Mutating a nanobody against a HEAT repeat protein

Target, a HEAT repeat domain-containing protein from Candidatus Micrarchaeota: MASPSNPILERLMLNAIKDPGELAEFAASHENPEVCKEALDKLMKMDLLEERKAALICSVVKKTSHEPVARHALGYCAVSTLPDNVKARMLRKALDEIKFESVRKEMEAWLKEHGY

Starting nanobody binder, numbered sequentially along its chain: QVQLQESGGGLVQAGGSLRLSCAKSGRPFFDLPMGWFRQAPGKEREFVAAISSDGGSTNYADSVKGRFTILRDKGMNTAYLQMNSLEPEDTAVYYCAAQVATKMEEEDVNFWGQGTQVTVSS

Predicted complex (target, then binder):
Amino acid sequence: MASPSNPILERLMLNAIKDPGELAEFAASHENPEVCKEALDKLMKMDLLEERKAALICSVVKKTSHEPVARHALGYCAVSTLPDNVKARMLRKALDEIKFESVRKEMEAWLKEHGY
Amino acid sequence: QVQLQESGGGLVQAGGSLRLSCAKSGRPFFDLPMGWFRQAPGKEREFVAAISSDGGSTNYADSVKGRFTILRDKGMNTAYLQMNSLEPEDTAVYYCAAQVATKMEEEDVNFWGQGTQVTVSS
């Protein structure tokens, strides 16, 4: 019952979450980074406004204790159809709170490459 | 924006081998999972293989397991599909794909290549 968790139980827990905000919190806080990434994938498949998805992604990037989860969440920002200036504003809000230097460096590189 | 360019397609005899390449240009934040789909004449496009962004995880369609290998280079901008023991049923247009989602499914693909023809003669 400790970490590592039961994969079947973890997927049942994930499948039961219907609210986008709760799903994002699960993605940001769950101990297994692979399950966190699955939660993000589920979140991004939901019928939500792109700005809502981006805001939830940002909350995961700022909160997660797993570098792979932060990278996964930022991947969704990169492929978002939102305008680049909107993405840049969201990235800037998150910069000071990012726990991982490699992730911060990639965010800064993206901003510089796109003129922000 | 991200662009994908396939190369390496062509005509090969049954039992032969071929290596496809897909170069990713443009800059997302990080390297993306990449993969391959194929579409034979008159059929729907189907999944072939996928590789994670760090190269540590691969996944294959049952029809190609043991014969095809997906790889990516250290720069993570190029993915390869090594195709061995080719049979006529492998004849198709092969499409490179890149996406964020962990499981590569056609609906989740963010970027597609233009496709490259592979023809396997008997």
């Amino acid at each position: 019952m400790a970490s590592p968790s039961n994969p079947i139980l973890e997927r049942l827990m994930l499948n039961a979450i219907k609210d986008p905000g709760e799903l994002a919190e699960f993605a940001a806080s769950h101990e297994n980074p692979e399950v966190c990434k699955e939660a993000l994938d589920k979140l991004m498949k939901m019928d939500l406004l792109e700005e809502r998805k981006a805001a939830l992604i940002c909350s995961v990037v700022k909160k997660t204790s797993h570098e792979p989860v932060a990278r996964h969440a930022l991947g969704y920002c990169a492929v978002s159809t939102l305008p680049d200036n909107v993405k840049a504003r969201m990235l800037r809000k998150a910069l000071d709170e990012i726990k991982f230097e490699s992730v911060r460096k990639e965010m800064e590189a993206w901003l510089k490459e796109h003129g922000y | 924006q991200v662009q994908l360019q396939e190369s390496g397609g062509g005509l090969v005899q049954a039992g032969g081998s071929l290596r496809l390449s897909c170069a990713k240009s443009g800059r997302p934040f990080f390297d993306l999972p990449m993969g391959w789909f194929r579409q034979a004449p008159g059929k729907e496009r189907e999944f072939v293989a996928a590789i994670s962004s760090d190269g540590g995880s691969t996944n294959y369609a049952d029809s190609v397991k043991g014969r095809f290998t997906i790889l990516r280079d250290k720069g993570m901008n190029t993915a390869y599909l090594q195709m061995n023991s080719l049979e006529p049923e492998d004849t198709a247009v092969y499409y490179c794909a890149a996406q964020v989602a962990t499981k590569m499914e056609e609906e989740d693909v963010n970027f597609w290549g233009q496709g490259t023809q592979v023809t396997v003669s008997s």

Every structure and every effect on binding here is a computer prediction, not a measurement.

1. Q: The binder's Phe29 rests against target Leu74, Cys77, Ala78, Leu91 and Trp110, its Phe30 against Arg71, Leu74, Val103 and Glu106, and its Phe111 against Val79. Would mutating phenylalanine 29 to proline, phenylalanine 30 to serine and phenylalanine 111 to glutamate alter binding? A: Yes, predicted binding is far weaker, and the starting design remains the parent sequence. The candidate cannot be placed reliably on the target, perhaps because losing three aromatic rings removes too much hydrophobic contact.

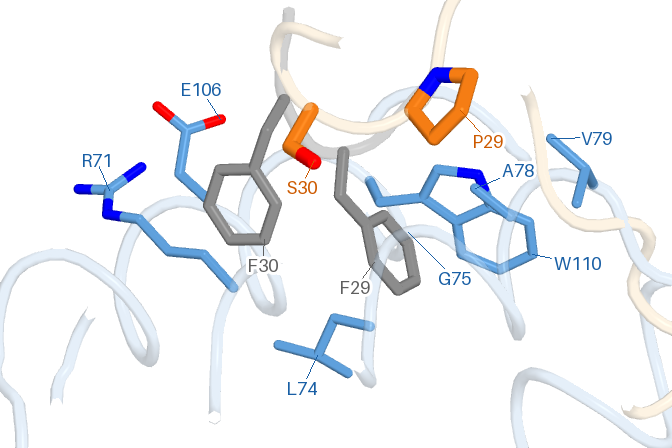
Phenylalanine 29 to proline and phenylalanine 30 to serine, overlaid on the earlier pose, with old side chains gray, new ones orange and target residues, including Leu74 and Trp110, blue. In every panel, a dashed line is a polar contact in that particular model; only those that persist from model to model count as bonds in the text.

2. Q: The binder's Asn110 lies against target Val79. How is binding affected by asparagine 110 to threonine? A: Negatively, in the prediction, so asparagine stays. Threonine still meets Val79, and the contacts do not explain the loss.

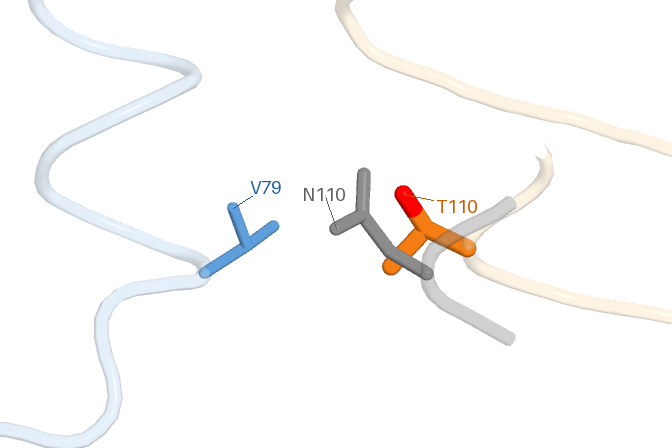
Asparagine 110 to threonine, beside target Val79.

3. Q: The binder's Phe29 occupies the target's hydrophobic patch around Leu74 and Trp110, its Ser57 has no lasting contact, and its Thr102 hydrogen-bonds to target Asp41 through backbone and side chain. Are phenylalanine 29 to arginine, serine 57 to arginine and threonine 102 to leucine predicted to strengthen or weaken binding? A: To strengthen it, and all three enter the parent sequence. Leu102 keeps the backbone bond and adds contact with target Lys37, Glu38 and His72. Arg29 trades the patch for a backbone hydrogen bond with target Glu106, the binder's Arg57 stays free, and its Pro28 reaches target Ala78. Leucine covering the carbon-rich parts of polar side chains may supply the gain, though no mutation is isolated.

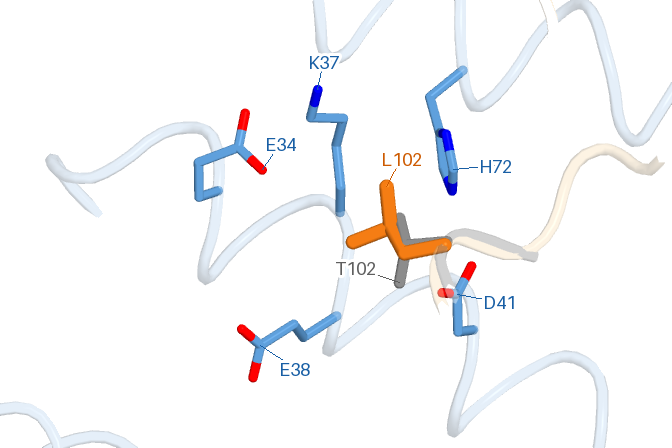
Threonine 102 to leucine, among target Lys37, Glu38, Asp41 and His72.

4. Q: The binder's Arg27 forms salt bridges with target Glu106 and Glu113 and touches Ala109; its Asp31 grazes Arg71, and its Phe111 meets Val79. Is a candidate with arginine 27 to leucine, aspartate 31 to glutamate and phenylalanine 111 to isoleucine a predicted improvement? A: No, a large step backward, and it is dropped. The binder shifts, with Leu27 against target Ala78 and Trp110, Glu31 out of steady contact and Ile111 still on Val79. Losing the positive charge that pairs with the target's glutamates plausibly contributes.

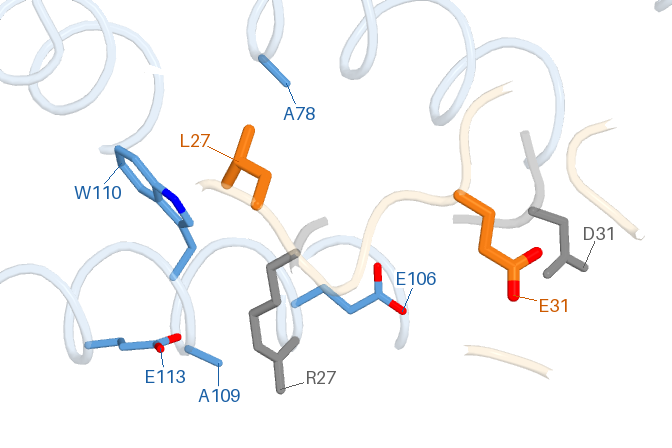
Arginine 27 to leucine and aspartate 31 to glutamate, with target Ala78, Glu106, Trp110 and Glu113.

5. Q: The binder's Val100 sits on target Gly75, Tyr76 and Val79, its Asn110 also meets Val79, and its Lys103 has no regular partner. Would valine 100 to isoleucine, lysine 103 to arginine and asparagine 110 to leucine change binding? A: Yes, it is predicted to be much weaker, so the parent sequence stands. No dependable bound arrangement emerges, leaving crowding around Val79 as only a guess.

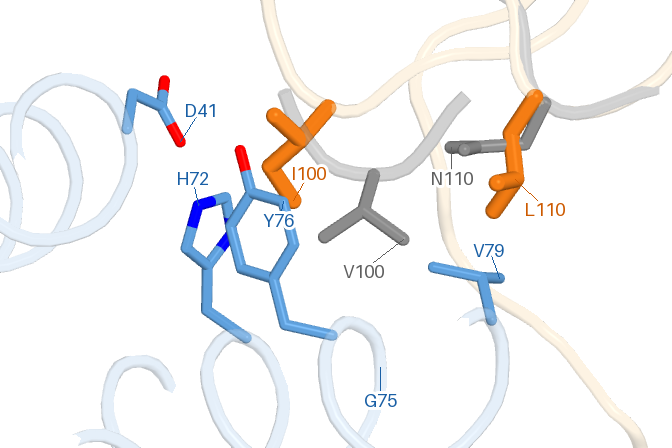
Valine 100 to isoleucine and asparagine 110 to leucine, overlaid on the earlier pose near target Gly75, Tyr76 and Val79.

6. Q: The binder's Pro28 touches target Ala78, its Arg29 has a backbone hydrogen bond with Glu106, and its Asp108 forms a salt bridge with Lys45. How is binding affected by proline 28 to phenylalanine, arginine 29 to phenylalanine and aspartate 108 to glutamate? A: Positively, as modelled, and this becomes the parent sequence. Phe28 covers target Gly75, Ala78 and Val79. The restored Phe29 meets target Leu74, Ala78, Glu106 and Trp110, with a backbone hydrogen bond to Arg71. The binder's Phe30 leaves target Leu74 and Glu106 for His72, and its Glu108 touches Lys45 without the salt bridge. Neighbouring rings burying nonpolar surface probably explain the gain, though these mutations are tested only together.

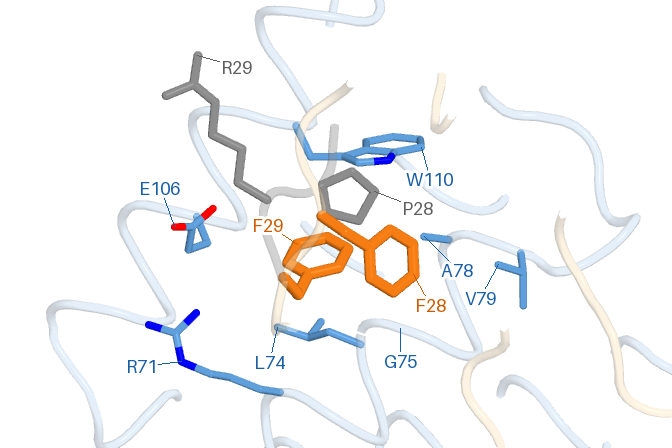
Proline 28 to phenylalanine and arginine 29 to phenylalanine, with the old binder overlaid on the new pose near target Leu74, Ala78 and Trp110.

7. Q: The binder's Ala101 brushes target Asp41 and Tyr76, its Lys103 has no stable contact, and its Glu105 just reaches Lys45. Are alanine 101 to glycine, lysine 103 to isoleucine and glutamate 105 to arginine expected to strengthen or weaken binding? A: To weaken it, so none is kept. Gly101 makes only glancing contacts and Ile103 no lasting ones, while Arg105 puts a positive charge near target Lys45. Repulsion may contribute, even though the binder's Glu108 gains a salt bridge to that lysine.

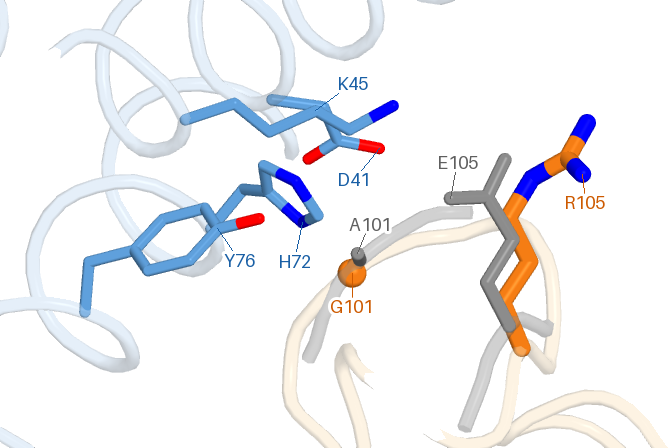
Alanine 101 to glycine and glutamate 105 to arginine, with target Asp41, Lys45, His72 and Tyr76.

8. Q: The binder's Phe28 covers target Gly75, Ala78 and Val79; its Val100 meets His72, Gly75, Tyr76 and Val79; its Leu102 engages Lys37, Glu38, Asp41 and His72. Do phenylalanine 28 to isoleucine, valine 100 to alanine and leucine 102 to proline improve on the parent sequence? A: No, predicted binding falls sharply, and they are discarded. In a shifted pose, Ile28 only grazes target Glu106 and Ala100 retains just target Tyr76 and Val79. Pro102 touches target Asp41 without the backbone hydrogen bond. Smaller side chains and proline's lack of an amide hydrogen are likely causes.

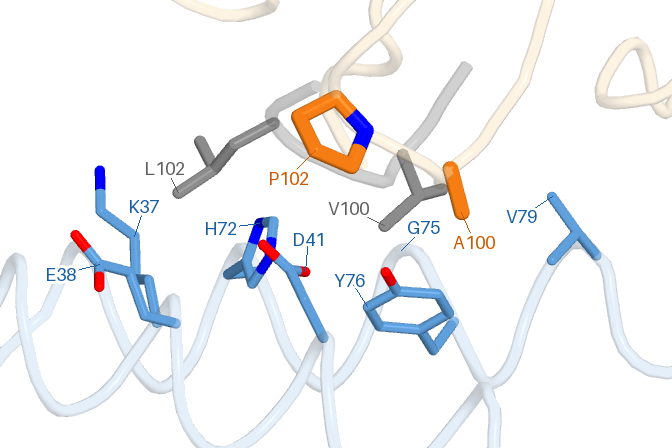
Valine 100 to alanine and leucine 102 to proline, with target Asp41, His72, Tyr76 and Val79.

9. Q: The binder's Phe28 spans target Gly75, Ala78 and Val79, its Phe30 lies on Arg71 and His72, and its Phe111 on Val79. Would phenylalanine 28 to methionine, phenylalanine 30 to valine and phenylalanine 111 to tyrosine make a difference? A: Yes, computed binding is weaker, and the parent sequence stays. Met28 holds only target Ala78, Val30 meets target Arg71 and Leu74, and Tyr111 remains on Val79. Reduced helix coverage and the loss of binder Phe29's backbone bond to Arg71 may be responsible.

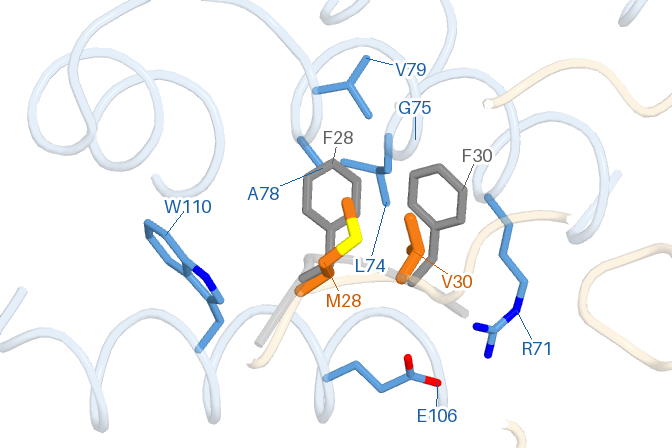
Phenylalanine 28 to methionine and phenylalanine 30 to valine, with the old binder overlaid on the new pose near target Arg71, Leu74 and Ala78.

10. Q: The binder's Gly56, in the CDR2 loop, has no persistent target contact. How does glycine 56 to arginine affect binding? A: Positively, according to the prediction, and Arg56 joins the parent sequence. It has no persistent contact either, so the interface contacts leave this gain unexplained.

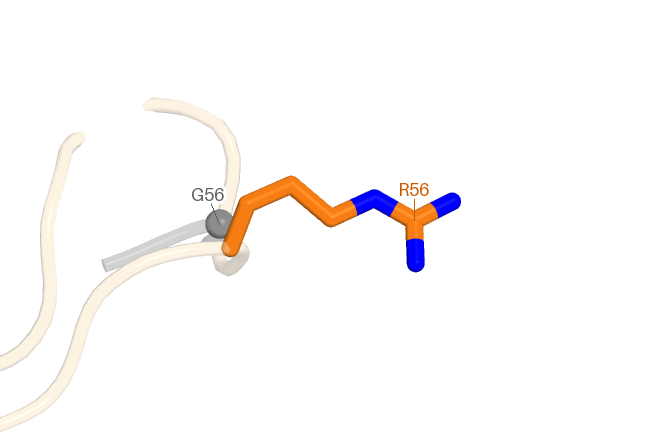
Glycine 56 to arginine, with no target residue near enough to draw.

11. Q: The binder's Val100, in the CDR3 loop, nestles against target His72, Gly75, Tyr76 and Val79. Is valine 100 to isoleucine predicted to strengthen or weaken binding? A: To weaken it, so valine stays. Isoleucine reaches the same residues, but the binder's Phe29 loses target Met107 and its Phe30 loses His72. This suggests a snug site where one extra carbon disturbs the neighbouring CDR1 loop.

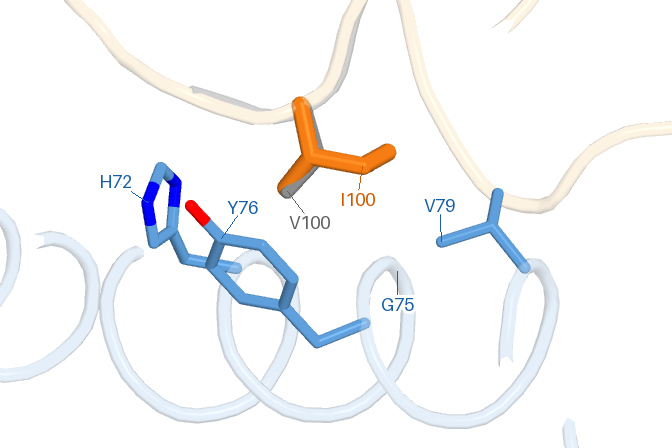
Valine 100 to isoleucine, against target His72, Gly75, Tyr76 and Val79.

12. Q: The binder's Phe29 contacts target Arg71, Leu74, Ala78, Glu106, Met107 and Trp110; its Val100 meets His72, Gly75, Tyr76 and Val79; its Glu105 skims Lys45. Are phenylalanine 29 to isoleucine, valine 100 to leucine and glutamate 105 to glutamine an improvement? A: No, they are a major predicted setback and are left behind. Ile29 keeps only target Trp110, Leu100 loses target Val79, and Gln105 still skims Lys45. Isoleucine probably cannot bridge the target's helices as the broad ring does, though leucine may share the blame.

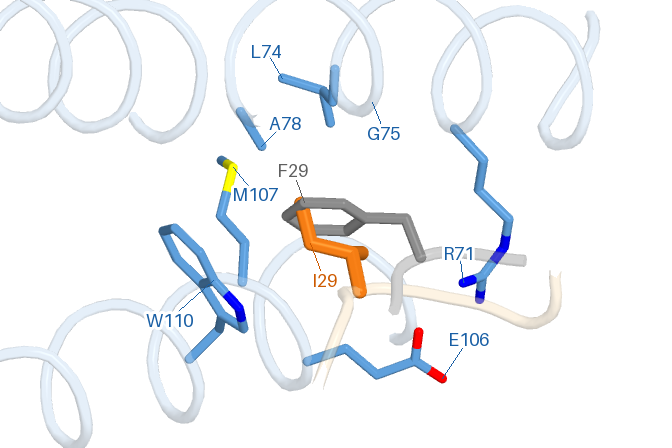
Phenylalanine 29 to isoleucine, among target Leu74, Ala78, Met107 and Trp110.

13. Q: The binder's Phe28 covers target Gly75, Ala78 and Val79; its Leu102 engages Lys37, Glu38, Asp41 and His72; its Glu105 brushes Lys45. Would phenylalanine 28 to proline, leucine 102 to threonine and glutamate 105 to arginine alter binding? A: Yes, modelled binding is far weaker, leaving the parent sequence unchanged. Pro28 has no steady partner, Thr102 hydrogen-bonds to target Asp41 but lacks leucine's other contacts, and Arg105 lies near the target's positive Lys45. Lost packing and charge repulsion probably add up.

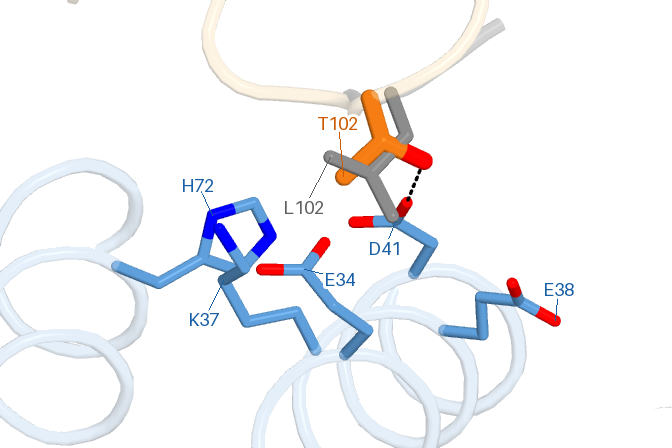
Leucine 102 to threonine, with target Lys37, Glu38, Asp41 and His72.

14. Q: The binder's Phe111 leans on target Val79. What does phenylalanine 111 to tryptophan do to binding? A: The predicted effect is negative, so phenylalanine stays. The larger ring still touches Val79 and finds no new partner; the contacts give no clear reason for the decline.

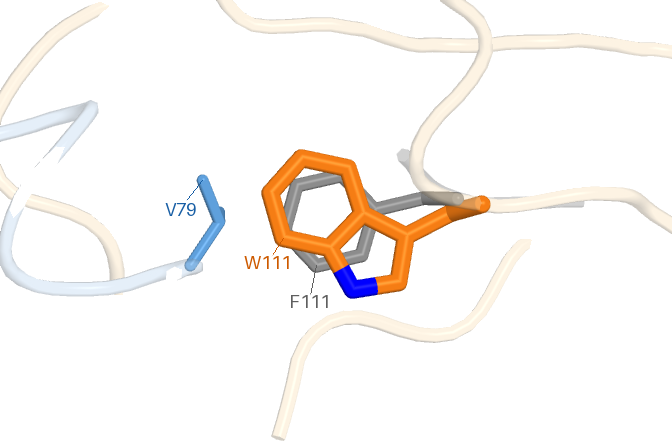
Phenylalanine 111 to tryptophan, beside target Val79.

15. Q: The binder's Phe30 touches target Arg71 and His72; its Val100 meets His72, Gly75, Tyr76 and Val79; its Asn110 adjoins Val79. Are phenylalanine 30 to serine, valine 100 to proline and asparagine 110 to serine predicted to strengthen or weaken binding? A: To weaken it greatly, and none is retained. Ser30 hydrogen-bonds to the target's Arg71 backbone and touches Leu74, Pro100 loses target His72, and Ser110 keeps Val79. The new bond apparently cannot offset the wider changes, as the binder's Phe28 leaves Gly75 and Val79 and its Phe29 loses the backbone bond to Arg71.

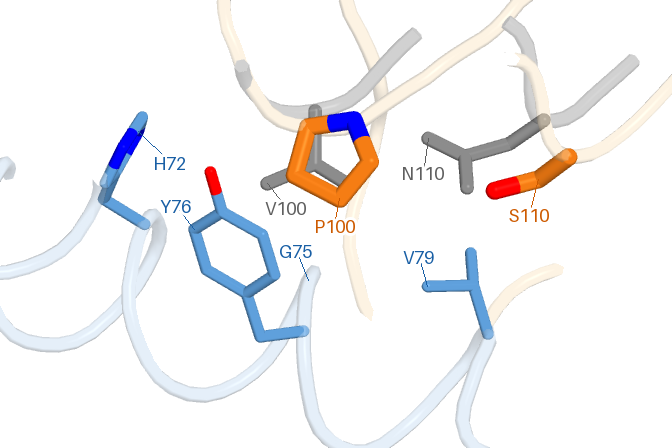
Valine 100 to proline and asparagine 110 to serine, with target His72, Gly75, Tyr76 and Val79.

16. Q: The binder's Phe30 lies along target Arg71 and His72. Is phenylalanine 30 to arginine predicted to improve on the parent sequence? A: No, the two are roughly equal, and phenylalanine is retained. Arginine keeps both contacts and adds a hydrogen bond to His72. Its long chain and flat tip seem able to replace a ring at this polar spot.

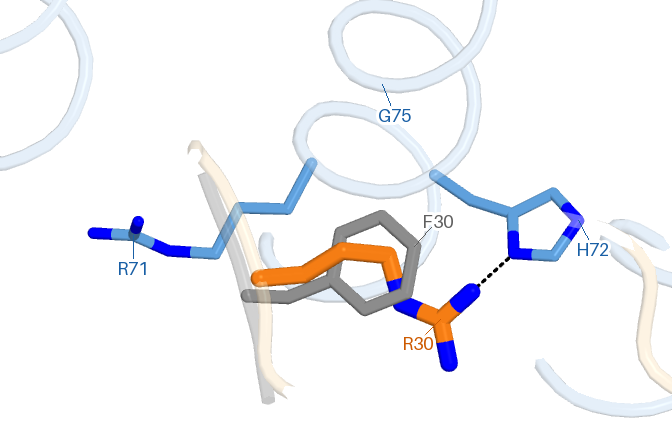
Phenylalanine 30 to arginine, near target Arg71, His72 and Gly75.

17. Q: The binder's Phe30 meets target Arg71 and His72, its Val100 sits around Gly75 and Tyr76, and its Asn110 touches Val79. Would phenylalanine 30 to threonine, valine 100 to isoleucine and asparagine 110 to glycine change binding? A: Yes, it is expected to be much weaker, and the candidate is set aside. Thr30 and Ile100 keep their partners, but Gly110 loses target Val79. Isoleucine is already unfavorable alone, and removing the side chain at 110 may deepen the loss.

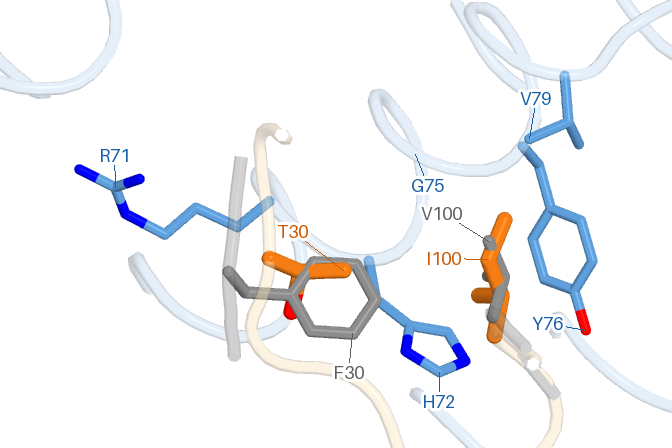
Phenylalanine 30 to threonine and valine 100 to isoleucine, with target Arg71, His72, Tyr76 and Val79.

18. Q: The binder's Arg27 touches target Ala109 and forms a salt bridge with Glu113, its Phe28 covers Gly75, Ala78 and Val79, and its Phe29 fills the patch around Leu74 and Trp110. How is binding affected by arginine 27 to serine, phenylalanine 28 to histidine and phenylalanine 29 to alanine? A: Very negatively, as computed, so the parent sequence holds. The binder repositions: Ser27 grazes target Glu113, His28 grazes target Ala78 and Glu113, and Ala29 rests on target Ala109 and Trp110. Without the salt bridge and both phenyl rings, CDR1 likely loses its anchor.

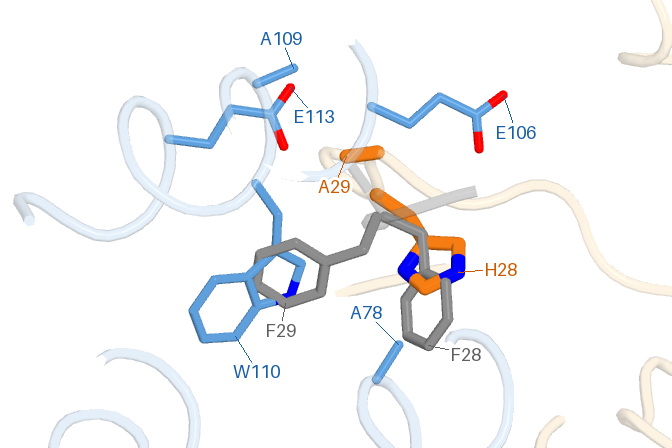
Phenylalanine 28 to histidine and phenylalanine 29 to alanine, with the old binder overlaid on the new pose near target Ala78, Trp110 and Glu113.

19. Q: The binder's Arg27 pairs with target Glu113, its Phe30 touches Arg71 and His72, and its Val100 meets His72, Gly75, Tyr76 and Val79. Are arginine 27 to lysine, phenylalanine 30 to leucine and valine 100 to asparagine predicted to strengthen or weaken binding? A: To weaken it severely, and they are not adopted. The placement is too uncertain to read contacts from, though burying a polar amide in valine's site could be costly.

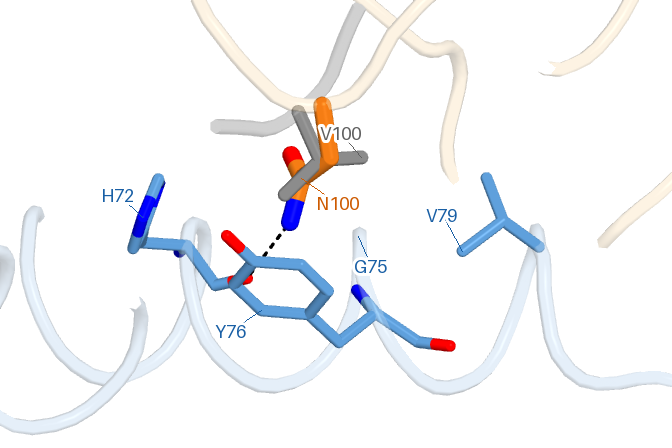
Valine 100 to asparagine, with target His72, Gly75, Tyr76 and Val79.

The best design overall is candidate 10, predicted to bind far better than the start, with a confidently modelled interface. It carries proline 28 to phenylalanine, glycine 56 to arginine, serine 57 to arginine, threonine 102 to leucine and aspartate 108 to glutamate.

Final sequence: QVQLQESGGGLVQAGGSLRLSCAKSGRFFFDLPMGWFRQAPGKEREFVAAISSDGRRTNYADSVKGRFTILRDKGMNTAYLQMNSLEPEDTAVYYCAAQVALKMEEEEVNFWGQGTQVTVSS

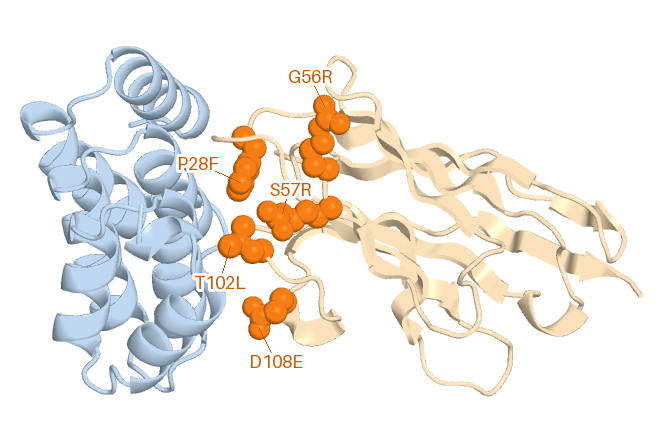
The whole final complex, with the target pale blue, the binder pale orange and side chains that differ from the start as orange spheres.

The predictions favor a binder that covers the target's helical face from Arg71 to Val79 using both CDR1 and CDR3. In CDR1, that means Phe28 over target Gly75, Ala78 and Val79, Phe29 reaching between target Leu74 and Trp110, and a positive Arg27 beside target Glu113. Position 30 accepts phenylalanine or arginine.

In CDR3, they favor compact Val100 against target Gly75 and Tyr76, and Leu102, which combines nonpolar contact with a backbone hydrogen bond to target Asp41. The binder's Asn110 and Phe111 suit target Val79, and its acidic residues at 105 and 108 lie by Lys45. Arg56 in CDR2 helps for reasons the contacts do not reveal.

Single mutations argue against isoleucine at binder position 100, threonine at 110 and tryptophan at 111. Less directly, because the mutations come in groups, the predictions also disfavor shrinking the rings at 28 and 29, removing the charge at 27, putting proline at 100 or 102, and placing a positive charge at 105 next to the target's Lys45.